Designing an antibody against bacterial ribosomal protein uL18

A tyrosine that follows a pair of glycines is the landmark of this site on uL18, a protein of the large ribosomal subunit. The binder is an antibody Fv, made of heavy-chain and light-chain variable domains.

Target sequence: MATARDRKRKKIRAKISGTSTRPRLSVFKSNTAIYAQLIDDEKASTLVSASGSDAGKVGQEIAKKAIAKKINKIVFDRGGYIYTGKILALAEGARKAGLKF

Starting design: VH: DVQLQESGPSLVKPSQTLSLTCSVTGDSVKNGSWSWIRKFPGNRLEYMGYVNNEGTSFYNPSLKSRISITRDTSKNQYYLDLNSVTTEDTATYYCANFNGAYWGQGTLVTVSA VL: DIVLTQSPATLSVTPGNSVSLSCRASQSISKYLHWYQQKSHESPRLLIKFASTLESGIPSRFSGSGSGTDFTLSINSVETEDFGMYFCQQTASFLFTFGGGTKLEIK

Numbering is sequential along each chain, and residues named without a chain belong to the target. The light chain starts against that tyrosine, Tyr81, and around Ile16 and Asp77, while the heavy chain lies along the strands bearing Gln37 and Thr46. Each candidate adds mutations to the template, the best design so far. All structures and binding effects here are computed predictions, with no laboratory measurement behind them.

1. Should light-chain A92V bind worse than the template? No, it is predicted to bind better. In CDR-L3, the alanine only grazes Gly80 and Tyr81, whereas valine rests against Gly80 and makes a backbone hydrogen bond to Tyr81. Glycine leaves room for a neighbour, which the larger side chain probably fills. The mutation is kept.

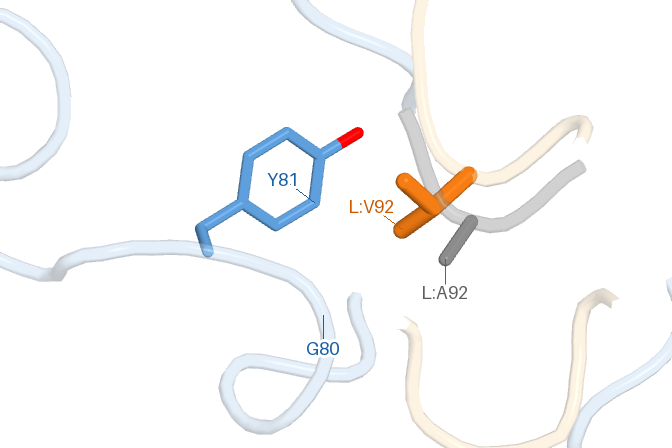
Light-chain A92V near Gly80 and Tyr81, with the old side chain gray, the new one orange and target residues blue. These views use one predicted model apiece and draw its polar contacts as dashes; only those that persist from model to model count as bonds in the text.

2. Does heavy-chain F58K improve binding? No, predicted binding is far worse. The CDR-H2 phenylalanine lies against Tyr35 and Gln37, but with lysine no reliable pose emerges. A charged tip may be a poor substitute for a nonpolar ring here. The template stays.

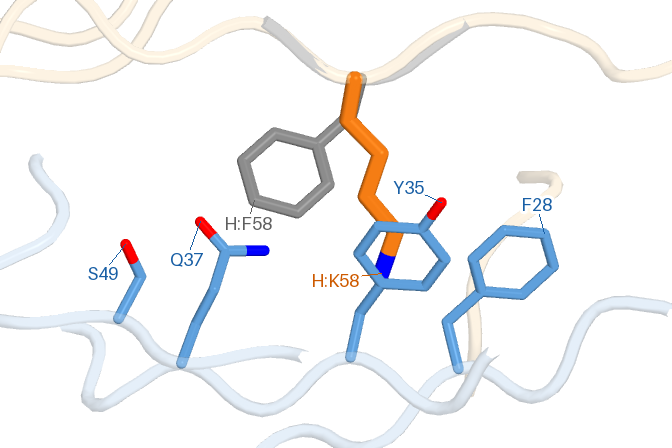
Heavy-chain F58K laid onto the earlier pose, near Phe28, Tyr35 and Gln37.

3. Is there any binding penalty from heavy-chain G32S? None; the prediction is a gain. The CDR-H1 glycine merely brushes Ala44 and Ser45, while serine hydrogen-bonds to the backbone of Lys43. Elsewhere, light-chain Lys31 loses an unfavourable closeness to the likewise positive Arg13, and light-chain Thr91 loses a backbone hydrogen bond to Arg24. The new bond and eased repulsion may both help. Serine joins the template.

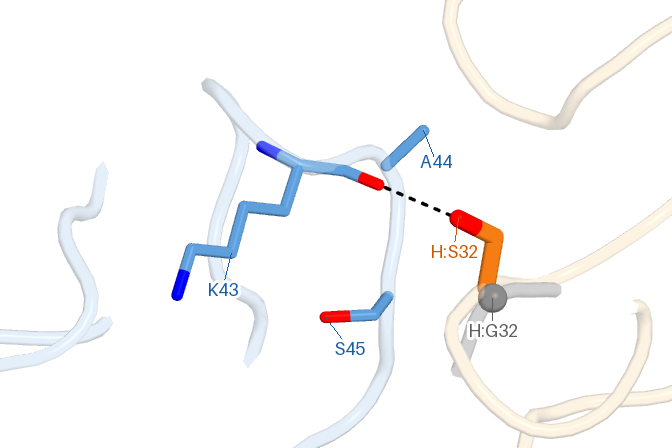
Heavy-chain G32S near Lys43, Ala44 and Ser45.

4. How would heavy-chain F58L/light-chain T91G change the interaction? The pair is predicted to strengthen it. Leucine keeps the Tyr35 contact and trades Gln37 for Phe28, a natural partner for a nonpolar side chain. Light-chain position 91 only skims Arg24 before and after, but light-chain Gln27 now meets Ile82 and light-chain Val92 packs against Tyr81. Neither mutation can be credited alone, and both are carried forward.

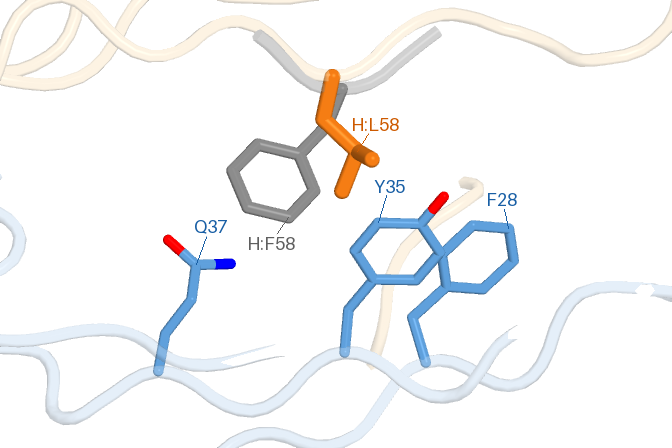
Heavy-chain F58L near Phe28, Tyr35 and Gln37.

5. Would heavy-chain N53L bind worse than the template? Yes, far worse in the prediction. The CDR-H2 asparagine touches Ser45 and Thr46 and hydrogen-bonds to the Thr46 backbone. Leucine touches Ser45 and Leu47 and can bond to Thr46 only through its own backbone. Other bonds form nearby, but heavy-chain Asn99 lets go of Asp41 and light-chain Phe50 leaves Ile16. This strand seems to prefer a polar side chain, and asparagine stays.

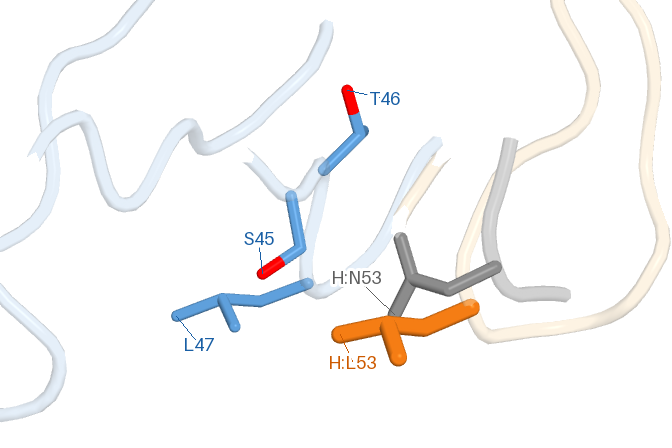
Heavy-chain N53L near Ser45, Thr46 and Leu47.

6. Does heavy-chain S32G/light-chain V92A make binding better? No, it is predicted to be worse. These reversions remove the serine's bond to Lys43 and the valine's packing on Tyr81. Alanine retains the Gly80 contact and the backbone bond to Tyr81, so that bond does not require valine. The result agrees with the earlier separate gains, and the template stands.

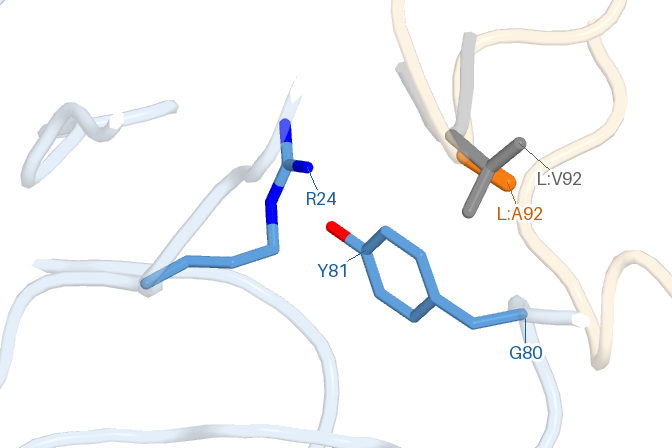
Light-chain V92A near Arg24, Gly80 and Tyr81.

7. Does heavy-chain E54D carry a binding penalty? Yes, a large predicted one. The CDR-H2 glutamate hydrogen-bonds to Ser49, which aspartate hardly reaches. Heavy-chain Asn53 also loses its packing on Thr46, though neighbours gain bonds to Ala44 and Thr46. With the charge unchanged, the shorter side chain is the likely cause. Glutamate stays.

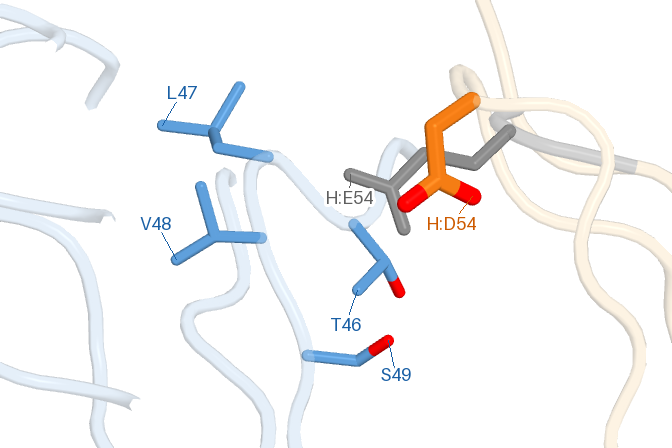
Heavy-chain E54D near Thr46, Val48 and Ser49.

8. What would light-chain S28I/F50H do to the interaction? It is predicted to weaken it greatly. In CDR-L1, isoleucine cannot replace the serine's hydrogen bond to the Gly79 backbone. In CDR-L2, phenylalanine covers Ile16, Ser17 and Asp41, while the smaller, more polar histidine keeps only Ile16. Light-chain Val92 also loses its packing on Tyr81. Either mutation could be responsible, and neither is kept.

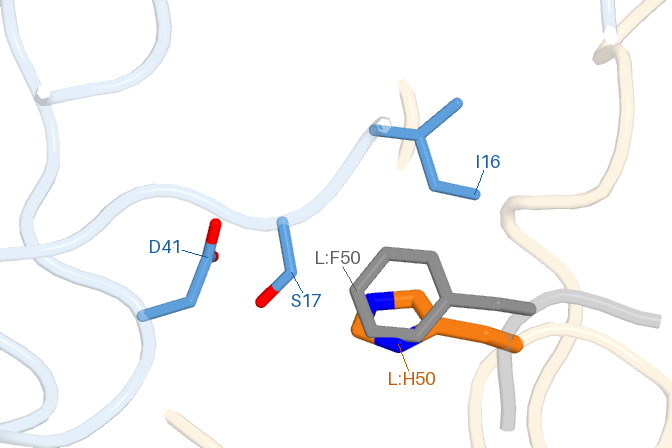
Light-chain F50H near Ile16, Ser17 and Asp41.

9. Should light-chain S28D/L95N bind worse than the template? Yes, predicted binding falls. Aspartate lies against Gly79 but loses the serine's hydrogen bond, while leucine and asparagine alike scarcely touch Phe28. The lost bond is a plausible cause, though the pairing prevents a firm conclusion. Both are dropped.

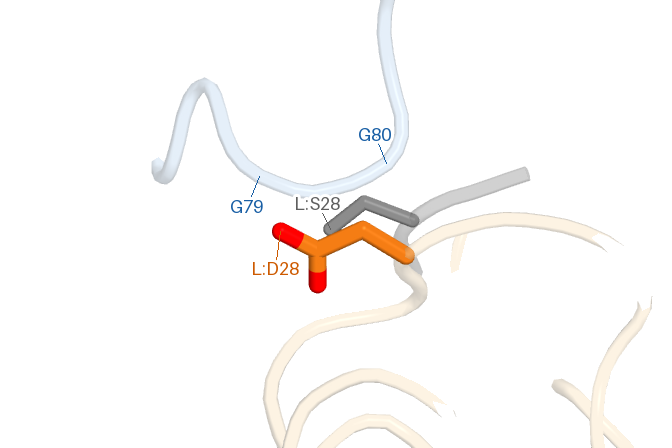
Light-chain S28D near Gly79 and Gly80.

10. Does heavy-chain S33D help binding? No, it is predicted to bind far worse. The CDR-H1 serine pairs backbone to backbone with Ala44. With aspartate, the antibody takes a different pose, where the new residue touches the target's Ser30 and bonds to the backbone of its Asn31. A larger, charged group may not fit the original close approach. Serine stays.

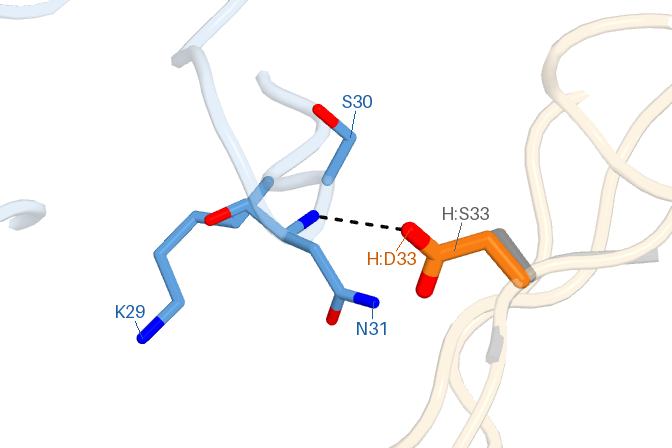
Heavy-chain S33D near the target's Lys29, Ser30 and Asn31, with the old binder laid onto the new pose.

11. Any binding penalty from heavy-chain L58I? Yes, the predicted penalty is large. Leucine nestles against Phe28 and Tyr35, whereas isoleucine makes only glancing contact with Tyr35 and Gln37. Light-chain Ser93 loses Tyr81, although light-chain Ser30 gains Gly79. Isoleucine branches nearer the backbone, so shape appears to matter as well as hydrophobicity. Leucine stays.

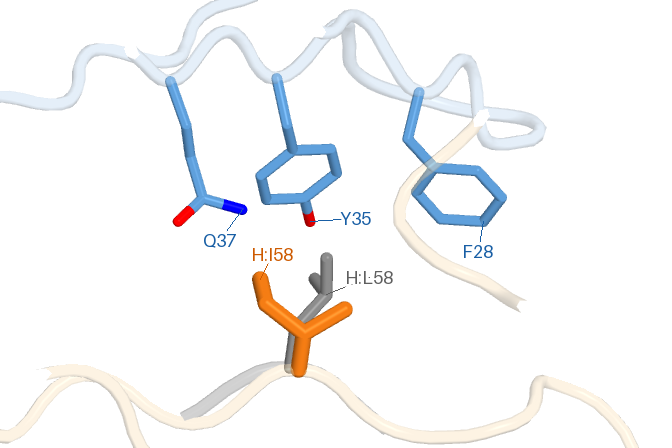
Heavy-chain L58I near Phe28, Tyr35 and Gln37.

12. How would light-chain Y32H affect the interaction? Predicted binding stays about the same. The CDR-L1 tyrosine lies against Ile16, Arg24 and Asp77 and hydrogen-bonds to the Ile16 backbone. Histidine still meets Ile16 and Arg24 but bonds to Asp77 instead, apparently an even exchange between polar rings. The template keeps tyrosine.

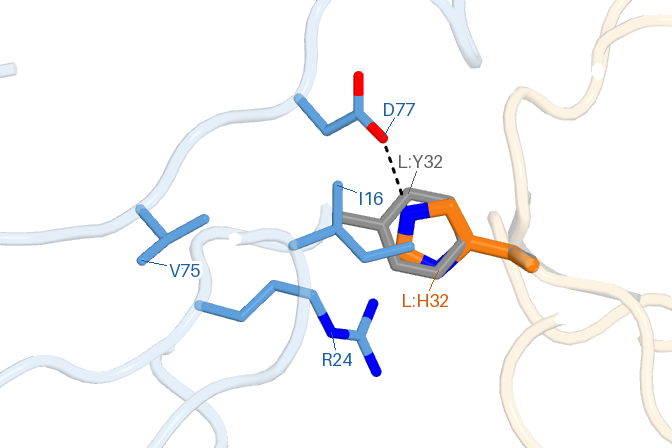
Light-chain Y32H near Ile16, Arg24 and Asp77.

13. Would light-chain Q27M bind worse than the template? Yes, it is expected to bind far worse. The CDR-L1 glutamine rests on Ile82, but methionine finds no lasting contact, and light-chain Ser93 slips off Tyr81. The hold on this loop seems to loosen, though the contacts do not explain why a more hydrophobic residue fails beside isoleucine. Glutamine stays.

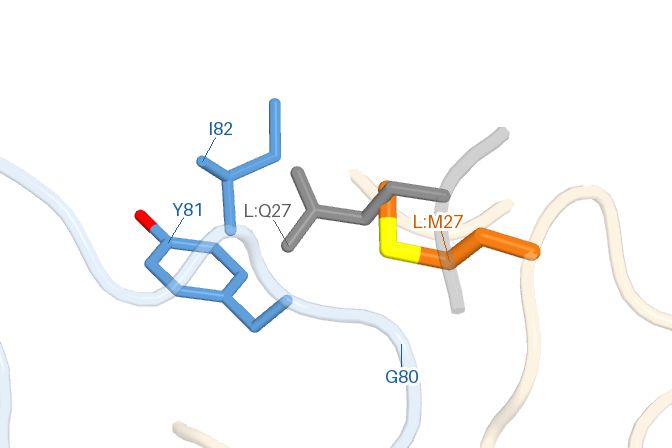
Light-chain Q27M near Gly80, Tyr81 and Ile82.

14. Does light-chain S93W make the antibody bind better? No, the prediction is far worse. The CDR-L3 serine sits against Tyr81, while the tryptophan candidate yields no dependable pose. Its double ring may simply be too large for the space. The mutation is discarded.

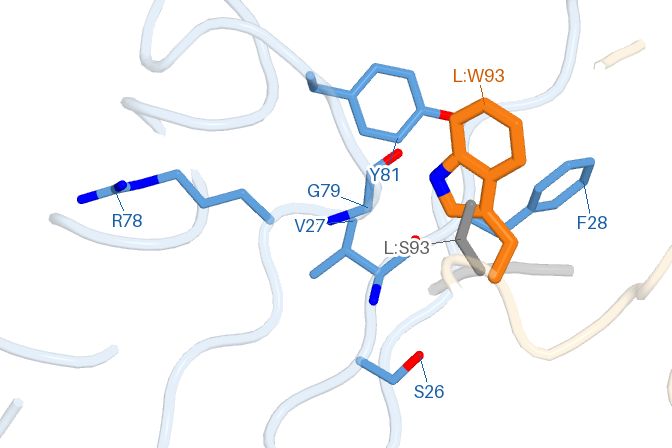
Light-chain S93W near Phe28, Gly79 and Tyr81.

15. Is there a binding cost to heavy-chain S33H/light-chain F94Y? Yes, a large one is predicted. In the template, the serine bonds to Ala44 through its backbone and the CDR-L3 phenylalanine lies against Phe28. The candidate has no trustworthy pose. Histidine could crowd the backbone pairing, as aspartate may have, but the tyrosine could also contribute. Neither is kept.

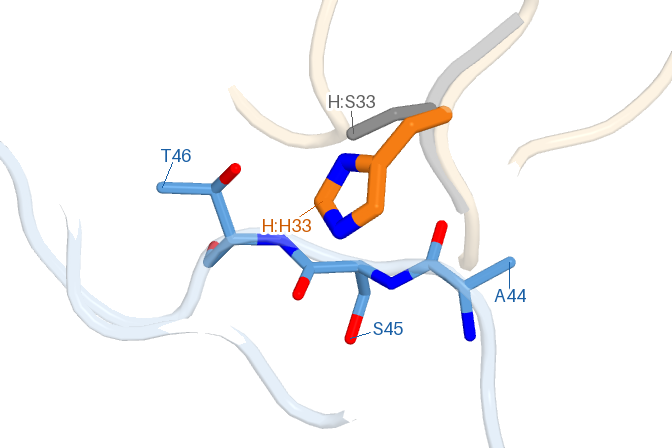
Heavy-chain S33H laid onto the earlier pose, near Ala44, Ser45 and Thr46.

16. How would heavy-chain E54D/light-chain K31Y alter the interaction? It is predicted to weaken it sharply. Aspartate again loses the Ser49 bond, and tyrosine touches Ile16 as lysine did. Amid other gains and losses, heavy-chain Asn99 releases Asp41 and light-chain Tyr32 stops packing on Ile16. Heavy-chain E54D was already very costly alone, so the tyrosine's own effect is unclear. Both are dropped.

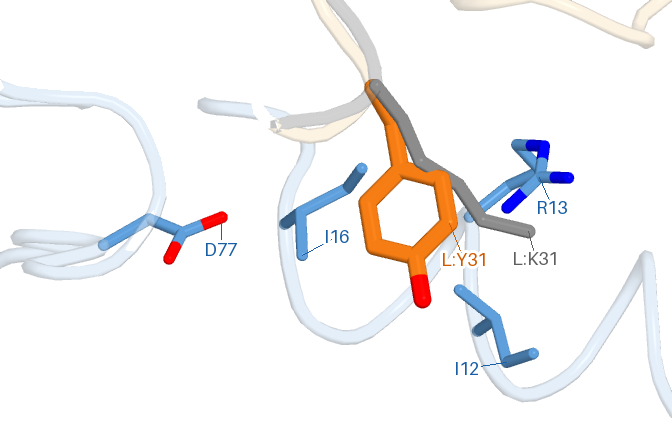
Light-chain K31Y near Arg13, Ile16 and Asp77.

17. Should heavy-chain F98Y bind worse than the template? No, predicted binding is about the same. Either ring in CDR-H3 lies against Ile39 and Ala44, and the added hydroxyl makes no new bond to the target. Heavy-chain Pro61 gains contact with Phe28, without evident benefit. Phenylalanine stays.

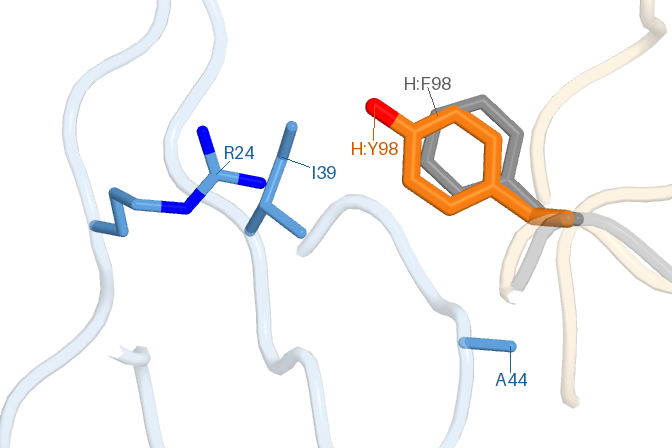
Heavy-chain F98Y near Arg24, Ile39 and Ala44.

The best design overall is candidate 4, carrying heavy-chain G32S/F58L and light-chain T91G/A92V. It is predicted to bind far better than the starting design, with moderate confidence in the modelled interface.

Final design: VH: DVQLQESGPSLVKPSQTLSLTCSVTGDSVKNSSWSWIRKFPGNRLEYMGYVNNEGTSLYNPSLKSRISITRDTSKNQYYLDLNSVTTEDTATYYCANFNGAYWGQGTLVTVSA VL: DIVLTQSPATLSVTPGNSVSLSCRASQSISKYLHWYQQKSHESPRLLIKFASTLESGIPSRFSGSGSGTDFTLSINSVETEDFGMYFCQQGVSFLFTFGGGTKLEIK

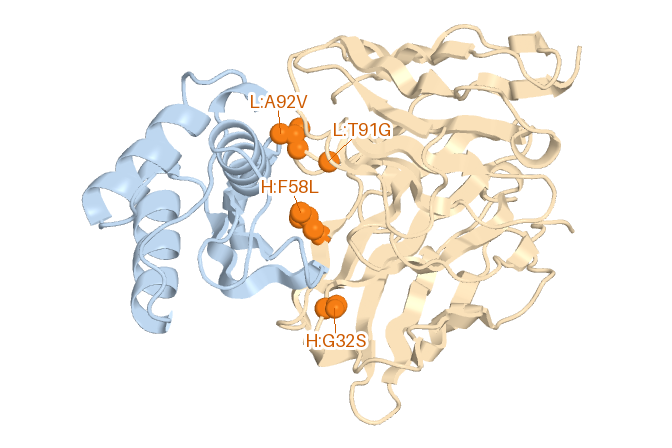
The final complex, with the target pale blue, the binder pale orange and side chains that differ from the start as orange spheres.

What does this target want from a binder? Along the stretch from Lys43 to Ser49, the predictions favor hydrogen-bonding partners of the right size: serines at heavy-chain positions 32 and 33, asparagine at heavy-chain 53 and the longer glutamate at heavy-chain 54. Against Phe28 and Tyr35, they favor a well-shaped nonpolar side chain at heavy-chain 58, with leucine adopted alongside light-chain Gly91.

Around the loop from Gly79 to Ile82, the favored light-chain residues are Gln27, Val92, a small Ser93 and probably the hydrogen-bonding Ser28. Rings cover the other patches: phenylalanine or tyrosine at heavy-chain 98, tyrosine or histidine at light-chain 32, and light-chain Phe50 and Phe94, which were changed only in pairs.

The predictions argue against lysine or isoleucine at heavy-chain 58, against enlarging heavy-chain Ser33 or light-chain Ser93, against shortening heavy-chain Glu54, and against hydrophobic replacements for heavy-chain Asn53 or light-chain Gln27.